# Antibody Fv variants against an archaeal KEOPS complex subunit

The target is a KEOPS complex subunit from a Candidatus Jordarchaeia archaeon.

Target sequence: MVQIKASINIECQNQKQAEIITKSLTPDNKPLPENISIDMSFKGREVKIVVECICRIETFISTLDDILASICLTESLISLAER

Starting Fv, with each chain numbered sequentially: VH: QVQLQESGPGLVKPSETLSLTCTVSGGSISFSNNRWGWIRQPPGKGLEWIGSISSGGITNYNPSLKSRVTISVDTSKNQFSLKMNSMTAADTAVYYCARLKVYYGGGYYYYRERFFDYWGQGTLVTVSS VL: QSALTQPPSVSGAPGQRVAISCTGSSANDWDSEYTHWYQQLPRTAPKLLIYGDDNRPSGVPDRFSGSQSGTSASLVITGLQPEDEADYFCQSYDIVLTSAVFGTGTKVTVL

A model of the two together, with the target as the first chain:
């Protein structure tokens, strides 16, 4: 196993969207495992996500997929509320 | 109550490697979602974070020290360790181990807290010929 | 790369109010949410004083308080006591560098 780190930058349509996405995401109903770390912040229209793990690459990819799926859901909810 | 104690040599020759161990008592190093850190303080100066390690092995290092620092954890001995290569006189300092508490306020990634709630007594390491 | 700037020293008479600023660097423009504070009495290890901007651990007197606005934070000591003479350090976390970052330190002198 290796230590893996990824930084994800997401440019939102506006600052409010970036703020909502960043402040609404949570660990999935459980504490994070000891071998995984996730941090999020925003500035302006940008959301920054930093994910670190000691894990197999497949586990890391699954973790990223869960985060991105949550962001997609949140963006969809924002779009619905704007209608 | 969690207690931390540094151990290791107080004197290191220039160009040699510092090796320190922190022994944790009153709690398990692997029990919670905590991290374990090393901080140093040159005499009469401020605090400098060296790095940290989680019980799962995630390491983070001060970028200015990263090339010569290794932090490791031994959960079976309830200890974590610091190795720092290529020591110079500028590395003379009191070295502290500390518990880094990691907490997500309300369960959200944005509302995170990372602070040092328990500290060892510190050990002076002098680098001299 | 990032450093938190504190005044080198502040002073006050017993009973007075002192405040210590802690200012983030513009190079760390990703919002750090929380500032923590440590008290270091002479010849001792640092001790957690305030965490999460304004929370006091058990045993810390309520004359110590903290606040944060933007990239700046303050530690306020009201009713200054002789035993408050110490060095005080702020600390935050830089998400970009995945690093704990300490302030430069402030010596409080009780006159």
């Amino acid at each position: 196993m290796v230590q893996i780190k990824a930084s994800i930058n997401i440019e939102c349509q506006n600052q409010k969207q970036a703020e909502i996405i960043t402040k609404s995401l949570t660990p999935d109903n459980k504490p994070l495992p000891e071998n995984i770390s996730i941090d999020m912040s925003f500035k302006g229209r940008e959301v920054k996500i930093v994910v670190e793990c000691i894990c197999r690459i497949e586990t890391f990819i699954s973790t990223l997929d869960d985060i991105l799926a949550s962001i997609c859901l949140t963006e969809s909810l924002i779009s619905l509320a704007e209608r | 109550q969690v207690q931390l104690q540094e151990s290791g040599p107080g004197l290191v020759k220039p160009s040699e490697t510092l090796s320190l161990t922190c022994t944790v008592s009153g709690g398990s190093i692997s029990f919670s979602n905590n991290r374990w850190g090393w901080i140093r303080q040159p005499p009469g100066k401020g605090l400098e974070w060296i790095g940290s390690i989680s019980s799962g092995g995630i390491t983070n290092y001060n970028p200015s020290l990263k090339s010569r620092v290794t932090i490791s954890v031994d959960t079976s001995k309830n200890q974590f360790s610091l190795k720092m290569n290529s020591m110079t006189a500028a590395d003379t300092a009191v070295y502290y181990c500390a518990r880094l508490k990691v907490y997500y306020g309300g369960g959200y990634y944005y509302y995170r807290e990372r602070f040092f709630d328990y500290w060892g007594q510190g050990t002076l390491v002098t680098v001299s010929s | 790369q990032s450093a938190l700037t504190q005044p080198p020293s502040v002073s006050g008479a017993p009973g007075q109010r002192v405040a210590i600023s802690c200012t983030g660097s513009s190079a760390n423009d990703w919002d750090s949410e929380y500032t923590h504070w440590y008290q270091q009495l002479p010849r001792t290890a640092p001790k957690l004083l305030i965490y999460g901007d304004d929370n006091r651990p058990s045993g810390v007197p309520d004359r110590f308080s903290g606040s944060q606005s933007g990239t700046s934070a303050s530690l306020v000591i009201t009713g200054l006591q002789p035993e408050d003479e110490a060095d005080y350090f702020c600390q935050s976390y830089d998400i970009v560098l995945t690093s704990a970052v300490f302030g430069t330190g402030t010596k409080v002198t009780v006159l």

All structures and binding outcomes here are computed, not measured.

## Variant 1

Tyrosine in place of heavy Asn33, aspartate in place of heavy Gly57, tryptophan in place of heavy Tyr108 and phenylalanine in place of light Tyr93 are predicted to weaken binding greatly. In the starting design, which remains the template, Tyr108 rests against target Thr26 and the other three sit at the interface's fringe. The variant has no reliable pose to show which change matters.

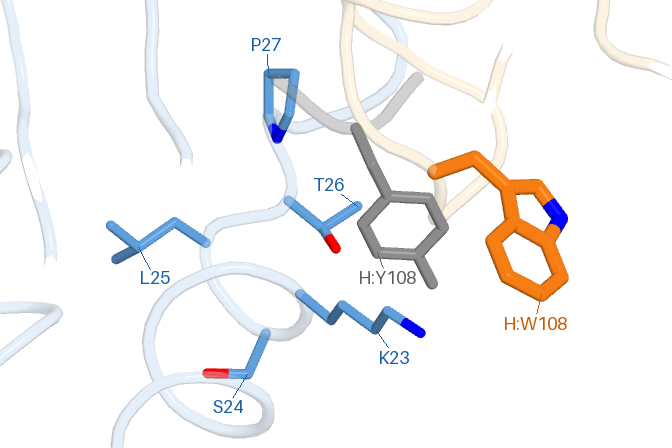
Tryptophan (orange) in place of heavy Tyr108 (gray), near target Thr26 and Pro27 (blue). Each close-up shows one of several predicted models, with close polar atoms joined by dashes; only those that persist from model to model count as bonds in the text.

## Variant 2

Aspartate in place of heavy Gly56, glutamine in place of heavy Asn60, arginine in place of heavy Tyr108 and glycine in place of heavy Tyr110 sharply weaken predicted binding. No dependable pose emerges. The changes put at risk Asn60's hydrogen bond to target Glu52 and the tyrosines' packing against target Thr22, Lys23 and Thr26.

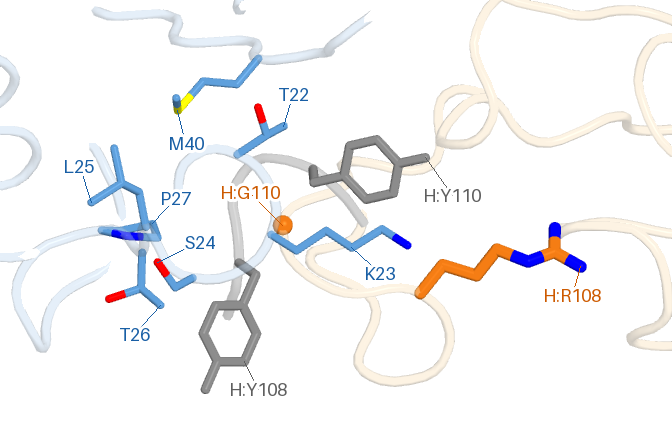
Arginine and glycine in place of heavy Tyr108 and Tyr110, overlaid on the template's pose near target Thr22, Lys23 and Thr26.

## Variant 3

With valine in place of heavy Gly56 and asparagine in place of heavy Tyr108, predicted binding weakens. The pose is uncertain. Valine may crowd target Glu34, Asn35 and Ile54, which the glycine skirts, while asparagine offers target Thr26 less surface.

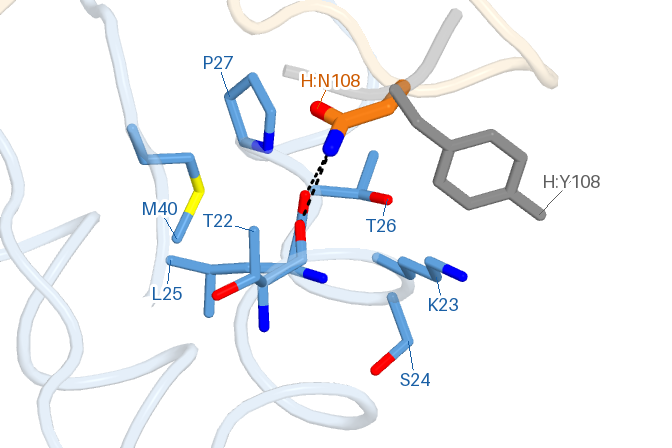
Asparagine in place of heavy Tyr108, near target Thr26.

## Variant 4

Methionine in place of heavy Gly57, asparagine in place of heavy Arg112, lysine in place of light Trp30 and tyrosine in place of light Asp31 leave predicted binding about the same. Trp30's broad packing around target Lys43 and Lys48 disappears. Possibly in compensation, heavy Ser32 meets target Glu34 and the light Val96 backbone hydrogen-bonds to target Lys5. The template is unchanged.

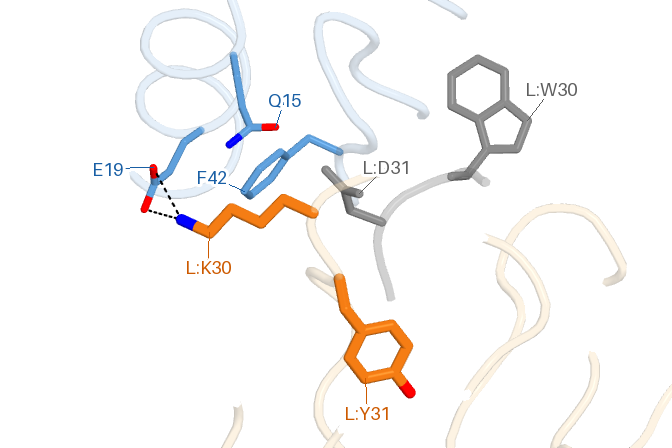
Lysine and tyrosine in place of light Trp30 and Asp31, with target Gln15, Glu19 and Phe42 in the variant's pose.

## Variant 5

Alanine in place of heavy Gly57, asparagine in place of heavy Tyr110, serine in place of heavy Arg112 and tryptophan in place of light Asp31 are predicted to strengthen binding. This variant becomes the template.

The pose shifts. Where Arg112 had no stable contact, Ser112 lies against target Asp39 and pairs backbone to backbone with target Met40, suggesting that a small residue lets CDR-H3 approach this strand. Asn110 trades packing on the target helix for a hydrogen bond to target Ser41. Trp31 covers target Ser41 and Lys48, whose long aliphatic stem suits a ring, and heavy Arg35 gains a salt bridge to target Glu52. No single change can be credited.

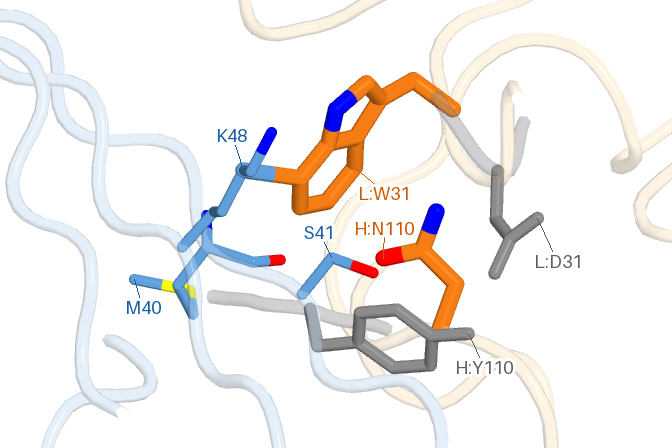
Tryptophan in place of light Asp31 and asparagine in place of heavy Tyr110, near target Met40, Ser41 and Lys48.

## Variant 6

Leucine in place of heavy Arg35 and arginine in place of heavy Tyr104 weaken predicted binding. Leucine cannot reproduce Arg35's hydrogen bond to target Ser37 or its salt bridge to target Glu52. Arg104 only grazes target Leu32, whereas the tyrosine lay against target Pro27. The pose moves, breaking heavy Ser112's backbone pairing.

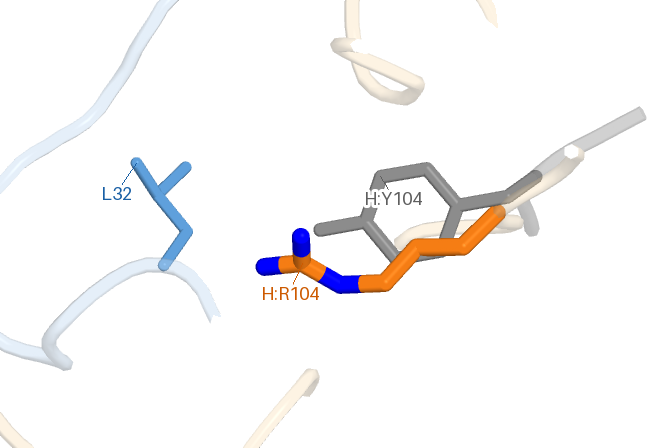
Arginine in place of heavy Tyr104, near target Leu32.

## Variant 7

The heavy chain takes isoleucine in place of both Asn33 and Arg35, threonine in place of Ser55 and glutamine in place of Tyr109, and predicted binding weakens greatly. No pose is trustworthy. Of these, only Arg35 has substantial contacts in the template, so losing its charge is a plausible cause.

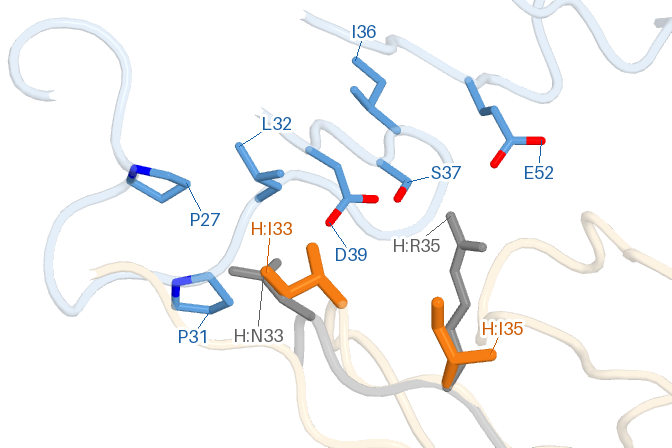
Isoleucines in place of heavy Asn33 and Arg35, overlaid on the template's pose near target Leu32, Ser37 and Glu52.

## Variant 8

Aspartate in place of heavy Ser30, valine in place of heavy Asn33, alanine in place of heavy Gly56 and phenylalanine in place of heavy Tyr104 are predicted to weaken binding severely. The pose is unresolved. Asp30 may repel nearby target Glu34, and alanine may disturb the backbone hydrogen bond that Gly56 makes with that glutamate.

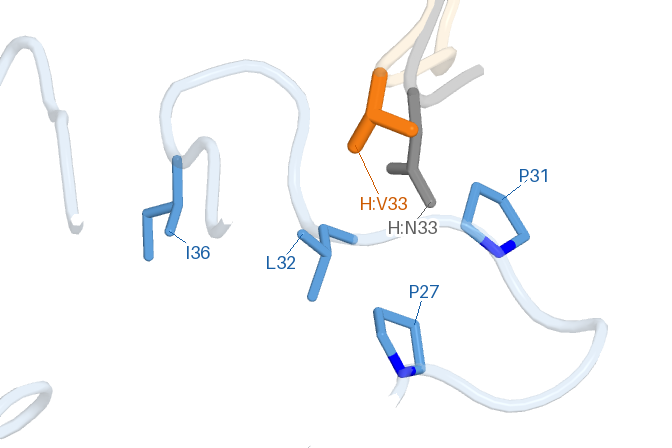
Valine in place of heavy Asn33, overlaid on the template's pose near target Pro27 and Leu32.

## Variant 9

Histidine in place of heavy Arg35, tryptophan in place of heavy Ala57, valine in place of heavy Asn110 and arginine in place of light Thr98 leave predicted binding far weaker. Without a credible pose, the causes are conjectural. Histidine lacks arginine's reach, valine's side chain cannot hydrogen-bond to target Ser41, and Arg98 brings a like charge to target Lys5, the threonine's hydrogen-bond partner.

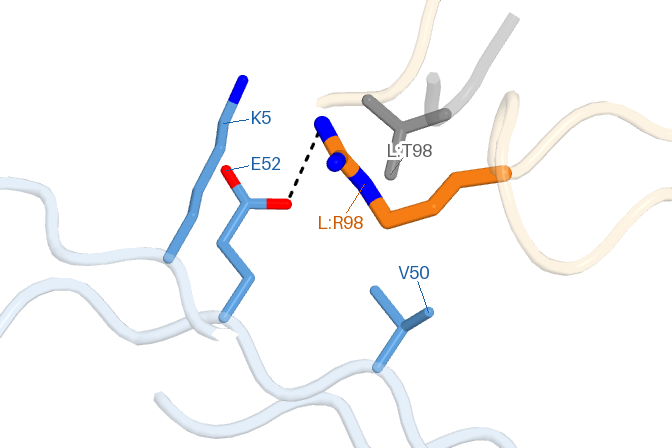
Arginine in place of light Thr98, near target Lys5, Val50 and Glu52.

## Variant 10

Valine in place of heavy Arg35 and aspartate in place of heavy Ala57 markedly weaken predicted binding. Again no pose is dependable. Valine cannot form the salt bridge to target Glu52, and aspartate may be poorly suited to the neighborhood of hydrophobic target Ile54.

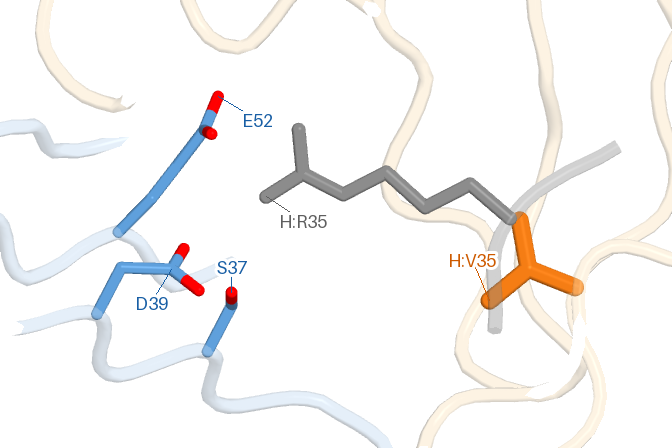
Valine in place of heavy Arg35, near target Ser37, Asp39 and Glu52.

## Variant 11

With alanine in place of heavy Ser30, phenylalanine in place of heavy Tyr104, isoleucine in place of heavy Tyr111 and proline in place of heavy Arg114, binding is predicted to weaken. Arg114's salt bridge to target Asp39 goes, as does Tyr104's contact with target Pro27. Of Tyr111's partners, target Thr22, Lys23 and Phe42, isoleucine keeps only Lys23. The shifted pose also costs heavy Arg35 its salt bridge and light Trp31 its packing, apparently outweighing new contacts elsewhere.

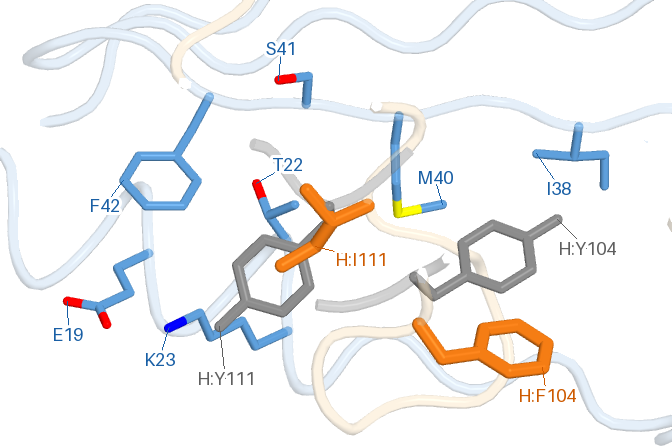
Isoleucine and phenylalanine in place of heavy Tyr111 and Tyr104, with target Thr22, Lys23 and Phe42.

## Variant 12

Histidine in place of heavy Tyr109 and phenylalanine in place of heavy Tyr111 make little difference to predicted binding, and the template stays. Tyr109 had only marginal contacts to lose. Phe111 sits against target Ser41 and Phe42 while heavy Asn110 takes up target Lys23, so the packing seems merely redistributed.

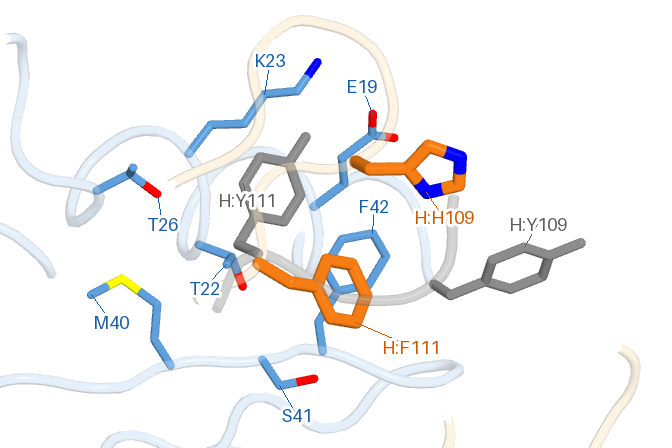
Histidine and phenylalanine in place of heavy Tyr109 and Tyr111, near target Lys23, Ser41 and Phe42.

## Variant 13

Glutamate in place of light Trp30 and aspartate in place of light Trp31 weaken predicted binding. The rings had covered target Ser41, Lys43, Glu46 and Lys48. Neither acid forms a salt bridge to the lysines, suggesting that this patch rewards broad packing more than opposite charge.

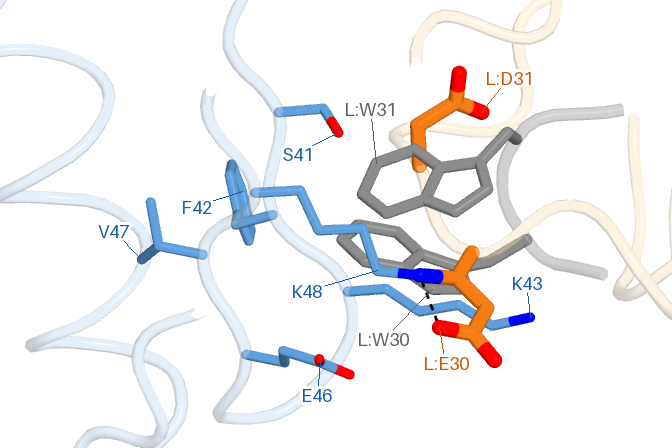
Glutamate and aspartate in place of light Trp30 and Trp31, near target Lys43, Glu46 and Lys48.

## Variant 14

Arginine in place of both heavy Ser55 and heavy Ser112, leucine in place of heavy Tyr108 and tyrosine in place of light Trp30 are predicted to weaken binding greatly. No convincing pose is found. Restoring the long Arg112 may disrupt the backbone pairing with target Met40, though the other changes could contribute.

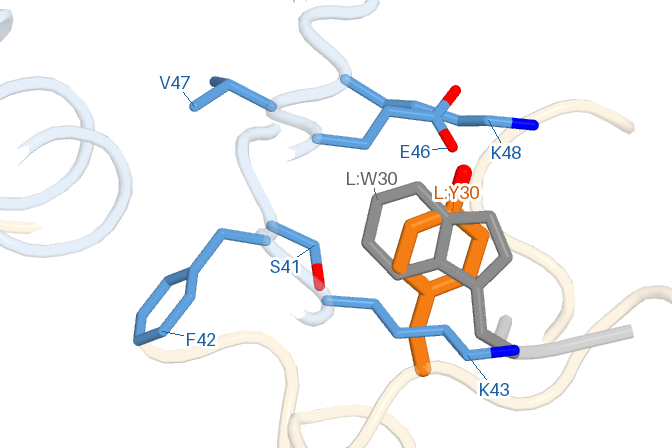
Tyrosine in place of light Trp30, near target Lys43, Glu46 and Lys48.

## Variant 15

Arginine in place of heavy Ser30 and serine in place of heavy Tyr111 strengthen predicted binding, and both enter the template. Arg30 forms a salt bridge with target Glu34, which the serine only brushed, and heavy Ser55 hydrogen-bonds to the same glutamate. Ser111 gives up the tyrosine's packing and rests against target Ser41. The charge pair is a plausible source of the gain, but neither change is tested alone.

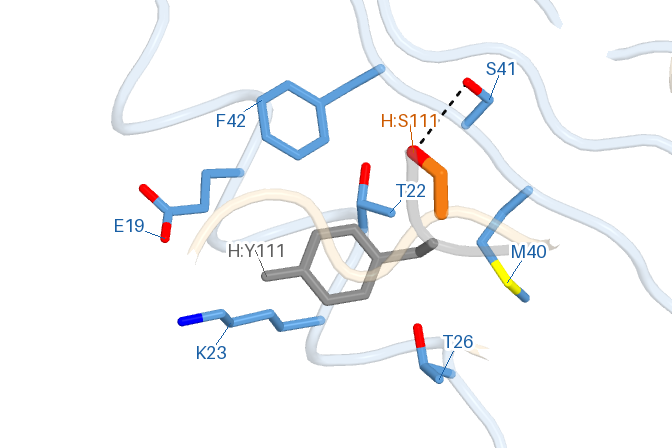
Serine in place of heavy Tyr111, with target Thr22, Lys23, Ser41 and Phe42.

## Variant 16

Asparagine in place of heavy Ser54, arginine in place of heavy Gly56, isoleucine in place of heavy Tyr109 and aspartate in place of heavy Ser111 leave predicted binding much weaker. The variant cannot be placed reliably. Tyr109's ring had lain against target Phe42, and the larger CDR-H2 residues may crowd target Glu34.

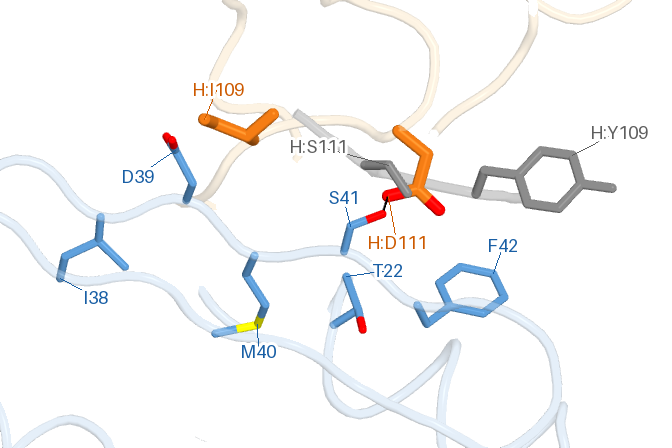
Isoleucine and aspartate in place of heavy Tyr109 and Ser111, near target Ser41 and Phe42.

## Variant 17

Lysine in place of heavy Ser54 and histidine in place of heavy Gly107 are predicted to weaken binding. Lys54 hydrogen-bonds to the backbone of target Pro33 and Glu34, while His107 loses the glycine's faint contact with target Lys23. The new bonds may not repay the loss of heavy Thr59's hydrogen bond to target Gln3 and heavy Ile58's packing against target Cys53.

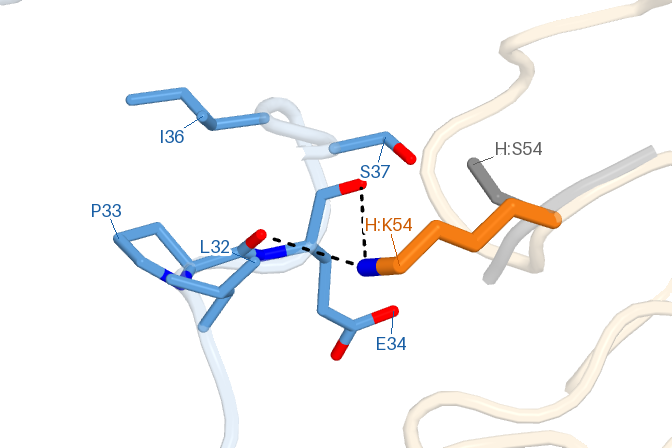
Lysine in place of heavy Ser54, near target Pro33 and Glu34.

## Variant 18

With histidine in place of heavy Gly107 and aspartate in place of light Trp31, predicted binding weakens sharply. His107 engages target Lys23, and Asp31 exchanges the ring's contact with target Lys48 for backbone pairing with target Phe42. However, the pose shifts, separating heavy Arg30 from target Glu34 and heavy Asn33 from target Leu32. These distant losses probably outweigh the local gains.

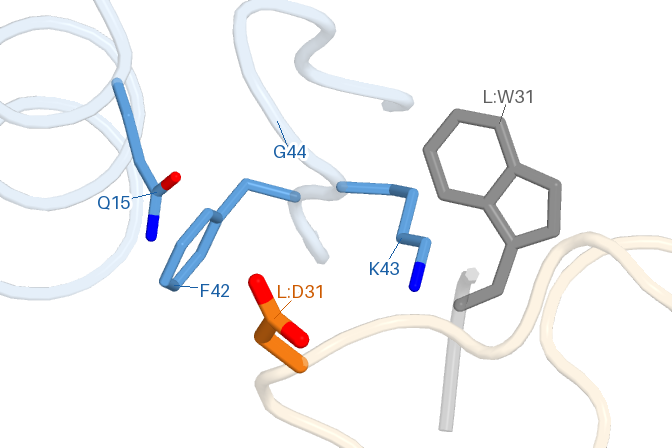
Aspartate in place of light Trp31, with target Phe42, Lys43 and Gly44 in the variant's pose.

## What the predictions favor

Variant 15 is the best design, carrying heavy Arg30, Ala57, Asn110, Ser111 and Ser112 and light Trp31. It is predicted to bind far more strongly than the starting Fv, with moderate confidence in its interface.

Final sequence: VH: QVQLQESGPGLVKPSETLSLTCTVSGGSIRFSNNRWGWIRQPPGKGLEWIGSISSGAITNYNPSLKSRVTISVDTSKNQFSLKMNSMTAADTAVYYCARLKVYYGGGYYNSSERFFDYWGQGTLVTVSS VL: QSALTQPPSVSGAPGQRVAISCTGSSANDWWSEYTHWYQQLPRTAPKLLIYGDDNRPSGVPDRFSGSQSGTSASLVITGLQPEDEADYFCQSYDIVLTSAVFGTGTKVTVL

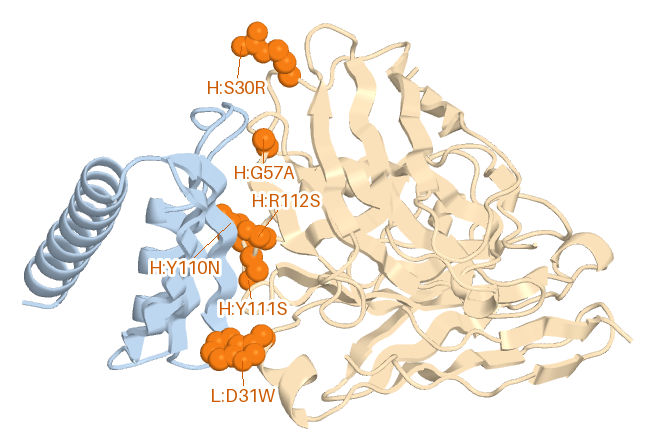
The final complex, with the target pale blue, the binder pale orange and changed side chains as orange spheres.

The predictions favor arginines at heavy 30, 35 and 114, paired respectively with target Glu34, Glu52 and Asp39. They favor a small residue at heavy 112, whose backbone pairs with target Met40. Hydrophobic packing comes from heavy Ile58 against target Ile36 and Ile54, light Ile95 against target Met40 and Val50, heavy Tyr104 against target Pro27, and the light 30 and 31 tryptophans against target Lys48. Small polar side chains at heavy 59, heavy 60 and light 98 hydrogen-bond to target Gln3, Glu52 and Lys5, respectively.

Because changes come in groups, the cautions are inferences. The predictions disfavor replacing heavy Arg35 or Gly56, putting aspartate at heavy 57, exchanging the light-chain tryptophans for acids, and gaining local contacts at the cost of the established salt bridges.